Design review of a minibinder against Endonuclease V

The target was Endonuclease V: MTSSSQPLGRFGAVDVHYHDERARAALVVCGDRAFSTVLSEHVVDIPSVAPYEPGALYKRELPCIRAVLADAPELELLVVDGYATLDPEGRPGLGAHAAKALGMPVIGVAKTPFRTATHAVEVLRGGATRPLFITTAGDITAAEAAQLVAAMAGPYRIPAALARVDRLARGRVQPETGLS

The starting design was an 87-residue minibinder: MVSIEEVIKIYIKVLSDKKLKPEEQLDLLVKEFSKLFKKITKKELIKIAIKLMNEFKKNSKGFDKYNIQYGKELYLILSKVIKNKKN

Co-folded model of the target and the binder:
């Protein structure tokens, strides 16, 4: 009986938590599209962030995302909290700005509806009645992204990797490296 | 005094409670905020709106959490409420 192994990929979930003018960015890197095999976790504290600008959250959040990615392996795909695009015509949100700046596909996973984002694909998970709202930027379709999010590890509405990265960003848990 | 959390709750309720077209959701939001501010004068509402927008700019946790990160939406709604107010 011959055994074979498939090379692991690099798939990231990122989140940023703000307190006053400071931020903490967290990244969970997984080896599979289901985000079930955690390879590494990263956290960076940013002592001074740009002021919040209504309608331009990316100006504040994208530098934080870059900071936590600086020491991480190159990723094939990034999942962010919030919308990638804000309407069916493709008005850019955080995810579209990230995809352009980082040169990789981005899935936006939003927990709340946004009035103009009628194109978002709704995903129900874990018996929840409130969907997640999926948008994309870069070389990935909304249907592919929705299927990926639906299949992500964890039994609840929020995928385990997204819940983990949120807790890391909030400082409620410490990062682990070399996880198996 | 009206908190930013109350404003966000109303926004989410309108978007979650009914399956309306985006234009109809905006009309309903303007109506709901008009009811919320019915008993105050236009001058007082302008002061409250300024305080809410400043609080919105400072409160990164609340606004990012609800993906209402685009404060232009809130500005649009409040501007319409102020414009429609007769006193």
């Amino acid at each position: 009986m011959t055994s074979s192994s498939q090379p692991l990929g690099r798939f990231g979930a990122v989140d940023v938590h703000y307190h006053d003018e400071r931020a903490r960015a967290a990244l969970v890197v997984c080896g599979d599209r289901a985000f079930s095999t955690v390879l590494s976790e990263h956290v960076v504290d940013i002592p001074s962030v740009a002021p919040y600008e209504p309608g331009a959250l990316y100006k504040r959040e994208l530098p934080c995302i870059r900071a936590v990615l600086a020491d991480a392996p190159e990723l094939e795909l990034l999942v962010v909290d919030g919308y990638a695009t804000l309407d069916p015509e493709g008005r850019p949100g955080l995810g579209a700005h990230a995809a352009k700046a980082l040169g990789m596909p981005v899935i936006g996973v939003a927990k709340t509806p946004f009035r103009t984002a009628t194109h978002a694909v709704e995903v129900l998970r874990g018996g929840a009645t409130r969907p997640l709202f999926i948008t994309t930027a870069g070389d990935i379709t909304a249907a592919e992204a929705a299927q990926l999010v639906a299949a992500m590890a964890g039994p609840y509405r929020i995928p385990a990797a997204l819940a983990r990265v949120d807790r890391l960003a909030r400082g409620r848990v410490q990062p682990e490296t070399g996880l198996s | 005094m009206v908190s930013i959390e109350e404003v966000i709750k109303i926004y989410i309720k309108v978007l979650s409670d009914k399956k309306l077209k985006p234009e109809e959701q905006l009309d309903l939001l303007v109506k709901e905020f008009s009811k919320l501010f019915k008993k105050i004068t236009k001058k007082e509402l302008i002061k409250i709106a300024i305080k809410l927008m400043n609080e919105f700019k400072k409160n990164s946790k609340g606004f990012d959490k609800y993906n209402i990160q685009y404060g232009k939406e809130l500005y649009l709604i409040l501007s319409k409420v102020i414009k429609n107010k007769k006193n």

Every structure and every effect on binding described here was predicted by computation rather than measured.

The first step combined Tyr11Phe, Ser16Gln and Lys72Arg, and the prediction read as a loss in affinity. Binder Tyr11 had hydrogen-bonded to the backbone of target Arg115, binder Lys72 had rested against target Gly55, and binder Ser16 had made no lasting contact. The variant could not be placed reliably. Removing the tyrosine hydroxyl may have cost the hydrogen bond, though that mutation was not tested alone. The starting design was kept.

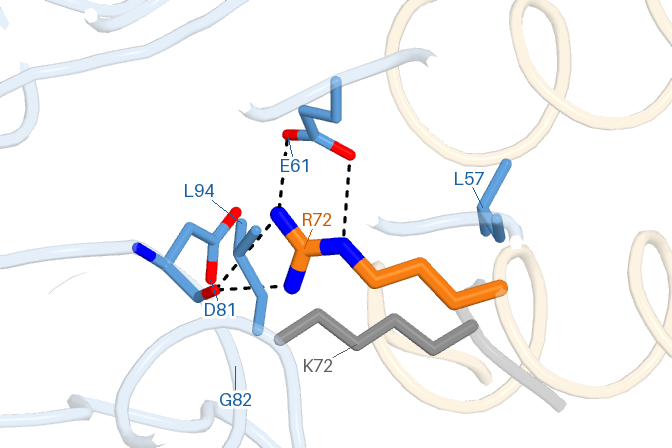
Lys72Arg, with the old binder laid onto the new pose, showing the old side chain in gray, the new one in orange, and target Leu57, Glu61, Asp81, Gly82 and Leu94 in blue. Here and below, any dashes link polar atoms that lie close in one sampled model; only those that persist from model to model count as bonds in the text.

The predicted consequence of Asp64Ser with Lys72Glu was greatly strengthened binding. Binder position 64, in a loop, had no stable contact before or after. In the binder's fourth helix, Glu72 still lay against target Gly55 and added a salt bridge to target Arg91. Reversing the charge near an arginine plausibly helped, although the serine's share could not be separated. Both mutations were carried forward.

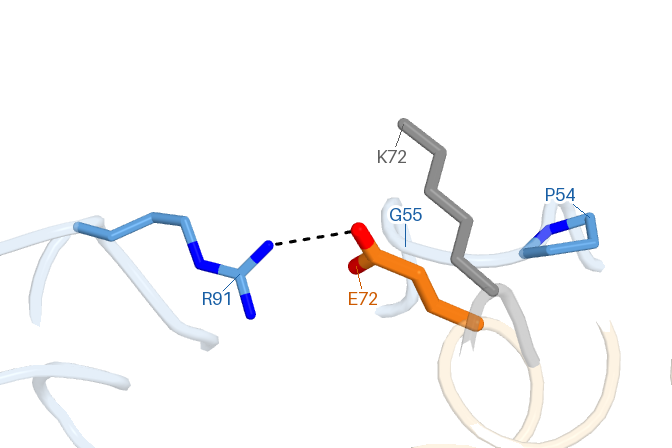
Lys72Glu beside target Pro54, Gly55 and Arg91.

The Leu26Asp and Gln69Leu variant was expected to bind far more weakly than the best design so far. Leu26, in the binder's second helix, had pressed against target Arg115, while binder Gln69 had come to lie against target Leu86 and Phe114. No dependable pose emerged. Aspartate might seem a natural partner for arginine, but it may have been too short and polar to replace leucine's packing.

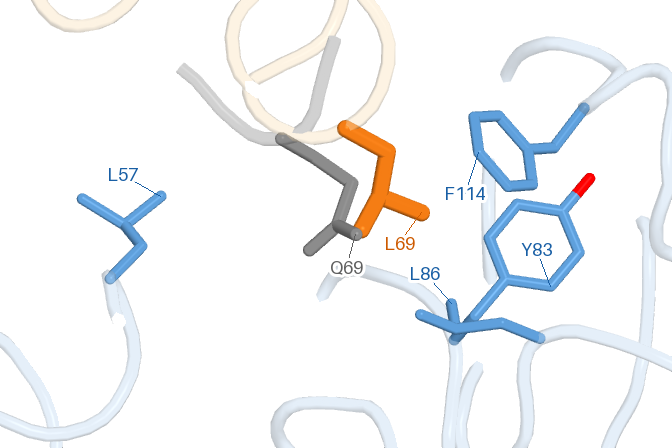
Gln69Leu among target Leu57, Tyr83, Leu86 and Phe114.

Much weaker binding was computed for Ile12Asn, Leu15Lys and Glu72Leu together. In the binder's first helix, Ile12 had touched target Thr112, and Leu15 had covered target Pro113, Phe114 and Arg115. The variant's placement was uncertain. It probably suffered from making that nonpolar patch polar, putting a positive charge near target Arg115, or removing the acid that paired with target Arg91.

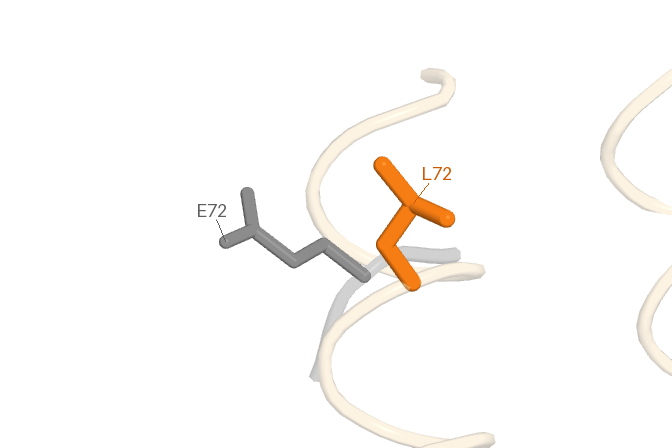
Glu72Leu, with the old binder laid onto the new pose.

My read of the prediction for Leu15Tyr with Lys18Glu was a large loss in affinity. The binder took a different pose, in which its Tyr15 touched target Arg115 but lacked leucine's contacts with target Pro113 and Phe114. Binder Lys18, in a loop, had formed a salt bridge with target Glu122, whereas Glu18 found no steady partner. Either the ring's bulk or repulsion between the acids could have displaced the binder.

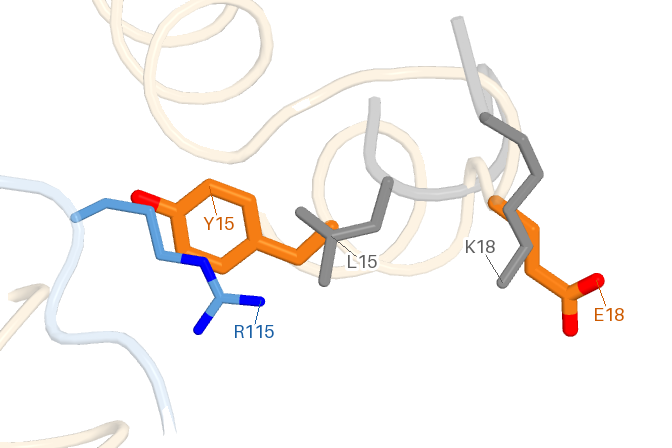
Leu15Tyr and Lys18Glu with target Arg115, the old binder overlaid on the new pose.

The modelled consequence of Tyr11Phe with Phe56Tyr was sharply weakened binding. One mutation removed a hydroxyl from the binder residue bonded to the backbone of target Arg115. The other added one to a ring in the third helix that had leaned on target Tyr52. Both were chemically modest, and without a trustworthy pose the contacts could not show which mattered.

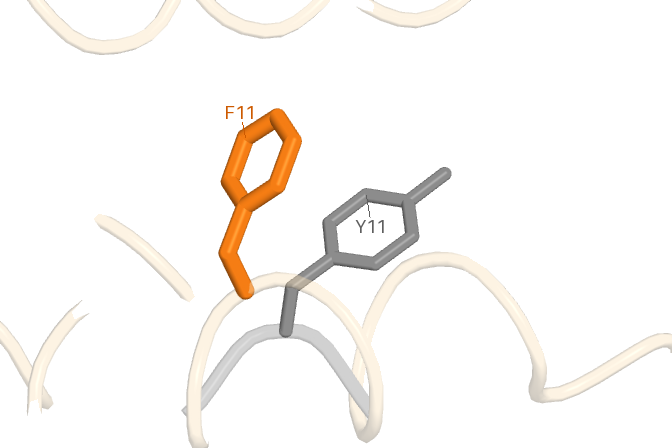
Tyr11Phe, with the old binder superimposed on the new pose.

The variant carrying Pro22Trp, Lys58Ser and Gly71Phe was predicted to bind much less well than the best design so far. Binder Pro22 had touched target Thr118 and made a backbone hydrogen bond to target Arg115. Binder Gly71 had only grazed target Tyr52 and Pro54, and binder Lys58 had no regular partner. No clear arrangement was found, perhaps because two large rings had replaced compact residues at the interface.

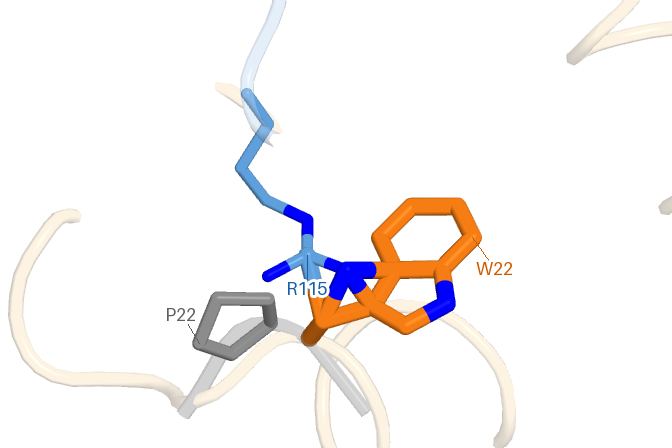
Pro22Trp with target Arg115, the old binder overlaid on the new pose.

For Ile12Gln, Phe56Met and Glu73Ile, the computation gave far weaker binding. Glu73, in the binder's fourth helix, had lain against target Phe114 and Arg115 and formed a salt bridge with the arginine, which isoleucine could not supply. The binder side chains touching target Thr112 and Tyr52 changed too, and the pose was unresolved, so the missing charge was only one candidate explanation.

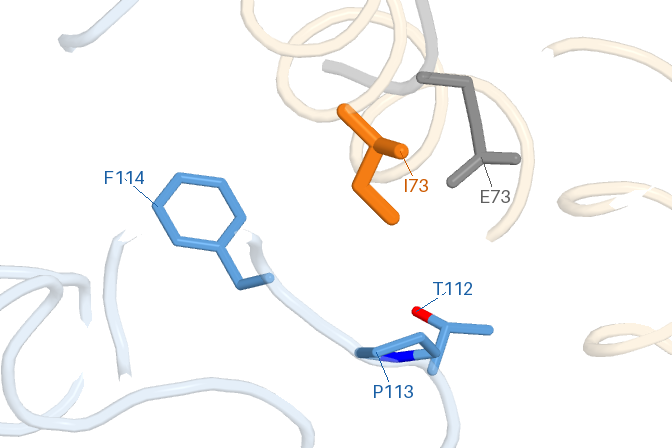
Glu73Ile with target Thr112, Pro113 and Phe114, the old binder overlaid on the new pose.

The next step, Asn59Glu with Glu73Asp, read as a large predicted loss in affinity. Binder Asn59 had been a loop residue without a firm contact. Aspartate preserved the charge at binder position 73 but was one carbon shorter, possibly too short to pair well with target Arg115. The variant had no reliable pose, and the added loop charge might also have contributed.

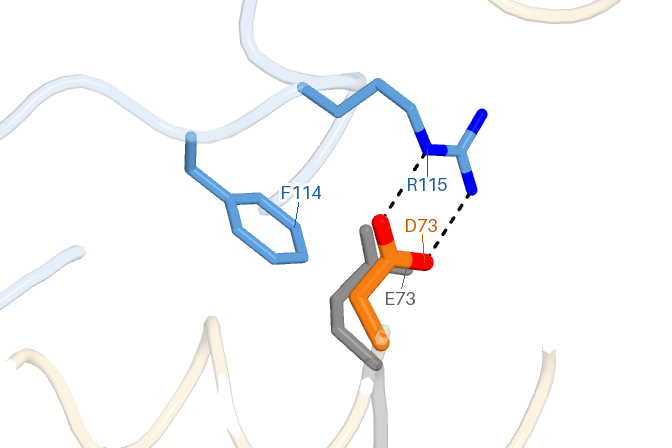
Glu73Asp beside target Phe114 and Arg115.

The predicted consequence of Gln25Ala with Glu72Arg was severely weakened binding. Alanine removed most of a side chain in the binder's second helix that had supported target Arg115. Arginine put a positive charge where binder Glu72 had paired with target Arg91. Lost packing and repulsion were both plausible, though the complex was too uncertain to confirm either.

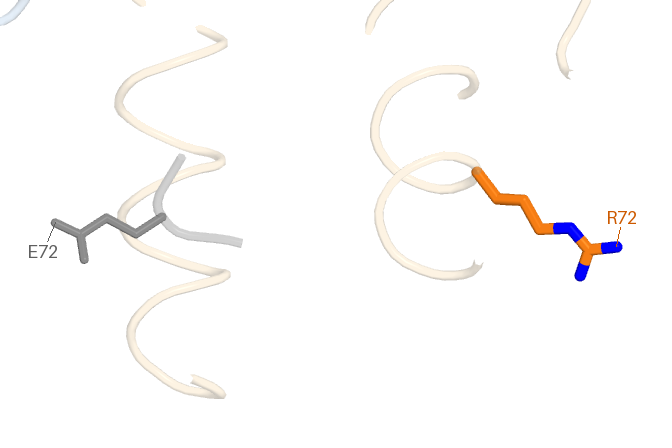
Glu72Arg, with the old binder laid onto the new pose.

The Glu72Tyr and Glu73Trp variant was expected to bind far more weakly than the best design so far. These neighboring binder acids had formed salt bridges with target Arg91 and Arg115, respectively. Aromatic rings can stack against arginine, but no convincing pose appeared, suggesting that they made poor substitutes for the charge pairs here.

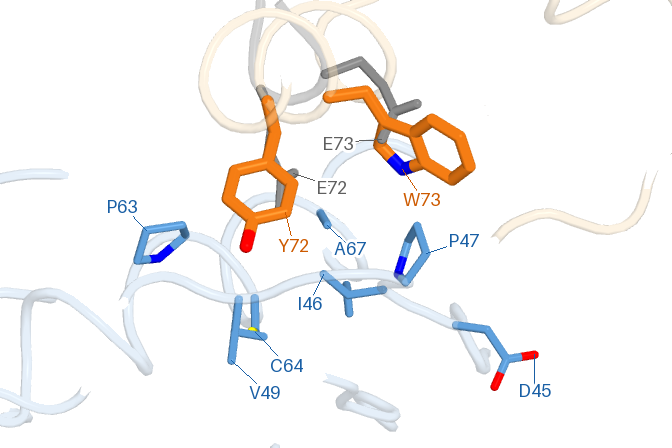
Glu72Tyr and Glu73Trp with target residues including Asp45, Ile46, Pro47 and Val49, the old binder overlaid on the new pose.

Far weaker binding was computed for Leu26Phe with Gln69Val. Binder Leu26 had flanked target Arg115, and binder Gln69 had reached target Leu86 and Phe114. The new contacts could not be established. Phenylalanine may have crowded the arginine, while valine was shorter than glutamine and less suited to a helix. These positions had again changed together, leaving their effects entangled.

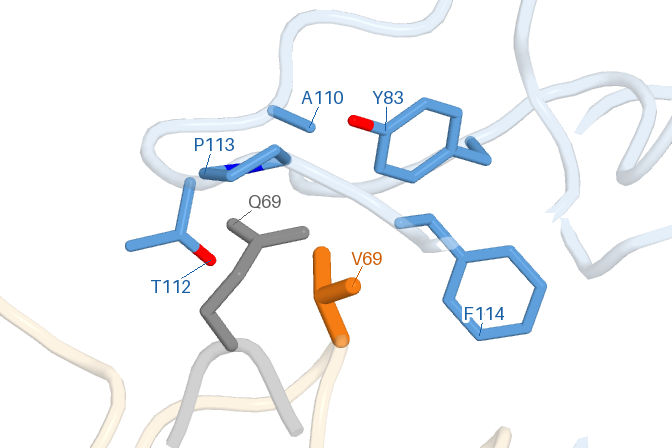
Gln69Val with target Tyr83, Ala110, Thr112, Pro113 and Phe114, the old binder overlaid on the new pose.

I read the prediction for Tyr11Thr, Lys58Ala and Glu72Ile as a steep loss in affinity. Threonine retained a hydroxyl but probably could not reach the backbone of target Arg115 as binder Tyr11 had. Isoleucine removed the charge facing target Arg91, while binder Lys58 had no steady contact to lose. The variant's position on the target remained unsettled.

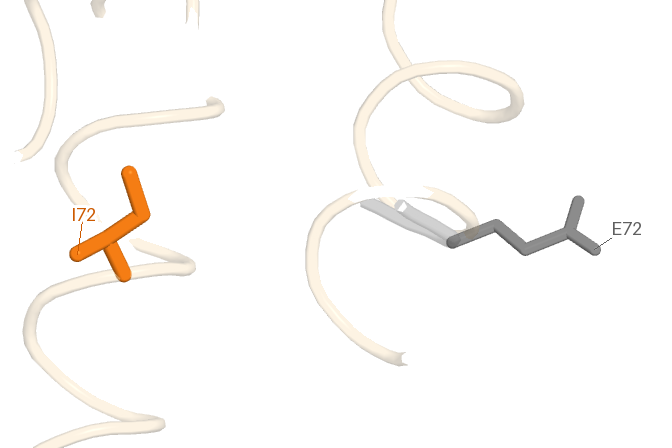
Glu72Ile, with the old binder superimposed on the new pose.

The modelled consequence of Pro22Val with Glu23Gln was greatly weakened binding. At the start of the binder's second helix, Pro22 had met target Arg115 and Thr118, while binder Glu23 had no consistent contact. No credible pose remained. Proline's rigidity may have held the backbone in place for its hydrogen bond, and the glutamate may have stabilized the beginning of the helix.

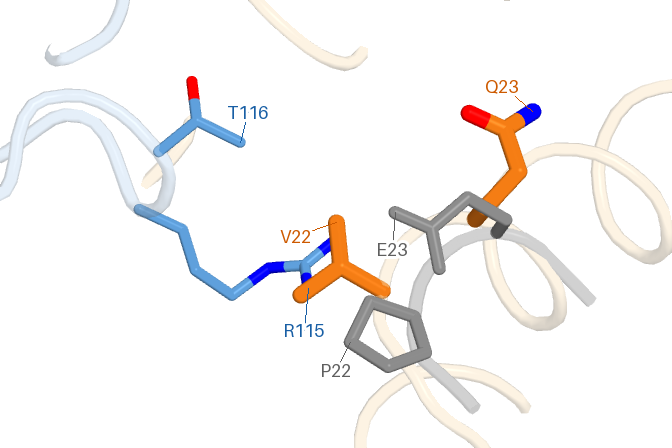
Pro22Val and Glu23Gln with target Arg115 and Thr116, the old binder overlaid on the new pose.

The Leu15Val, Ile68Pro and Gly71Ala variant was predicted to bind far more strongly than the best design so far. Binder Val15 kept leucine's contacts with target Pro113, Phe114 and Arg115. Binder Pro68 stayed against target Leu57 but gave up isoleucine's packing and backbone hydrogen bond with target Tyr52. Binder Ala71 now rested on that tyrosine, which glycine had only brushed.

The pose shifted, bringing binder Tyr70 against target Thr112 and binder Glu72 against target Pro54. Alanine favors helices more than glycine does, and proline often suits a helix's first turn, so a firmer, better seated fourth helix was a reasonable inference. No mutation could be credited alone, and all three were carried forward.

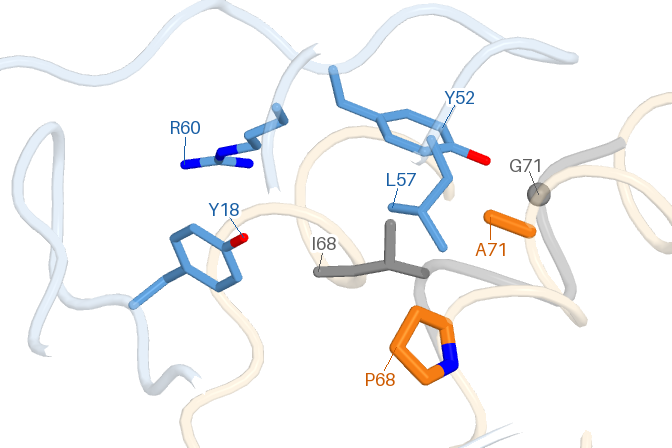
Ile68Pro and Gly71Ala among target Tyr18, Tyr52, Leu57 and Arg60.

Weaker binding was computed for Pro22Lys, Ser60Val and Ser64Glu. Binder Lys22 kept the backbone hydrogen bond to target Arg115 but lost target Thr118. Binder Val60 settled against target Tyr18, which serine had scarcely reached. Binder Ser64 had by now acquired a backbone hydrogen bond to target Lys111 and a hydrogen bond to target Arg170, and glutamate traded these for a salt bridge with target Arg157. The pose moved, separating binder Glu72 from target Pro54. The new contacts apparently did not repay those lost, and the mutations were dropped.

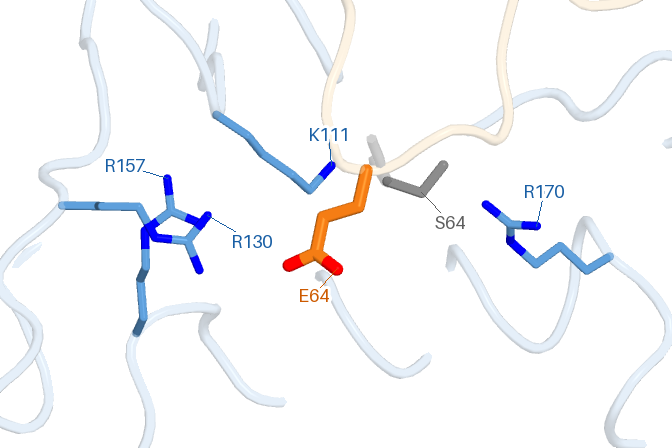
Ser64Glu among target Lys111, Arg130, Arg157 and Arg170.

Gln25Glu with Glu73Tyr read as a large predicted loss in affinity. Both original binder residues had touched target Arg115, with Glu73 supplying the salt bridge and also contacting target Phe114. The mutations effectively moved the acid from the fourth helix to the second, and no secure pose resulted. This suggested that the placement of the charge mattered.

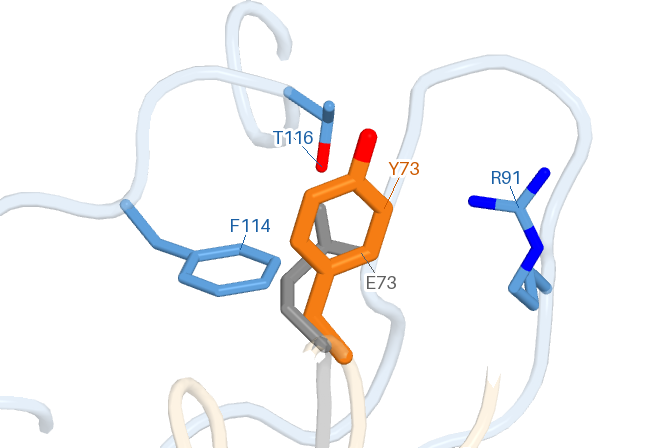
Glu73Tyr with target Arg91, Phe114 and Thr116, the old binder overlaid on the new pose.

The computed consequence of Tyr11Met with Phe63Tyr was much weaker binding. Methionine lacked the hydroxyl that presumably linked binder Tyr11 to the backbone of target Arg115. Binder Phe63, in a loop, had nestled against target Val80 and Asp81, with a backbone hydrogen bond to the latter. An added hydroxyl might not have fitted there, but the variant gave no dependable structure to check.

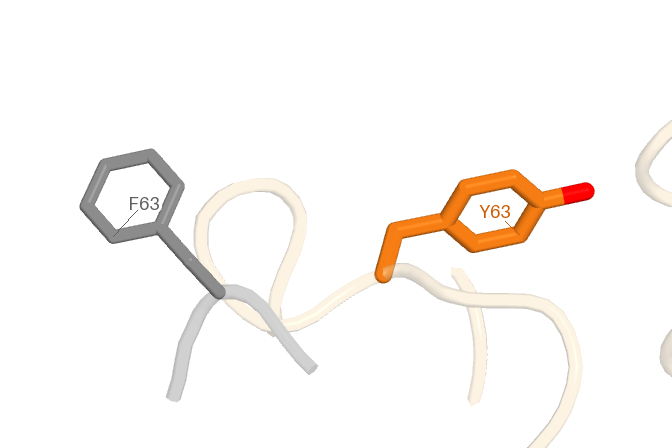
Phe63Tyr, with the old binder laid onto the new pose.

The best design overall came from the fifteenth step and carried Leu15Val, Asp64Ser, Ile68Pro, Gly71Ala and Lys72Glu. It was predicted to bind far better than the starting design, with a confidently modelled interface.

Its sequence was: MVSIEEVIKIYIKVVSDKKLKPEEQLDLLVKEFSKLFKKITKKELIKIAIKLMNEFKKNSKGFSKYNPQYAEELYLILSKVIKNKKN

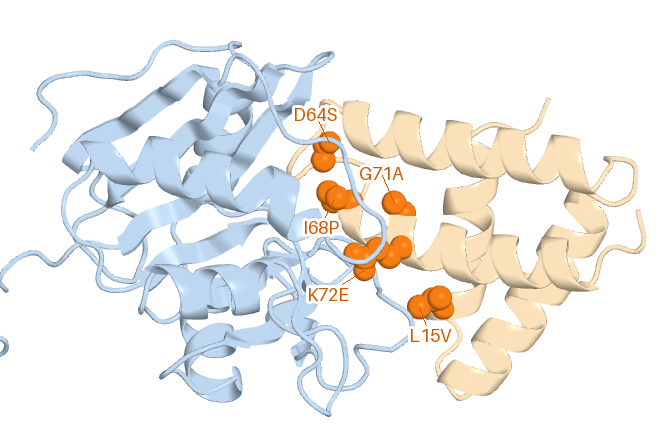
The whole final complex, with the target in pale blue, the binder in pale orange and the side chains that differ from the start as orange spheres.

The predictions favored a binder that enclosed the target loop from Thr112 to Arg115. On the binder, that meant Tyr11 for the hydrogen bond to the target backbone, aliphatic side chains of modest size at 12 and 15, Pro22, Gln25 and Leu26 around the arginine, and a full-length glutamate at 73 to pair with it. Binder Gln69 and Tyr70 lay against target Phe114, with the tyrosine also hydrogen-bonding to target Thr112 and the backbone of Pro113. Binder Lys18 supplied a positive charge for target Glu122.

Along target Tyr52 to Leu57, the favored binder residues were a compact proline at 68, alanine at 71 and glutamate at 72. That glutamate ended up against target Pro54 and Gly55 without its earlier salt bridge to target Arg91, so the bridge did not appear essential. In the binder loop, the predictions favored Phe63 against target Val80 and Asp81, and a small polar serine at 64 bonded to target Lys111 and Arg170.

The predictions disfavored variants that replaced binder Tyr11, Pro22 or Glu73, made position 12 polar, reversed the charge at 18, or put charge or aromatic bulk at 15 or 26. Because every step changed several residues, these preferences rested on combinations. Taken together, they favored preserving the contacts around target Arg115 and refining the fit with small side chains instead of large rings.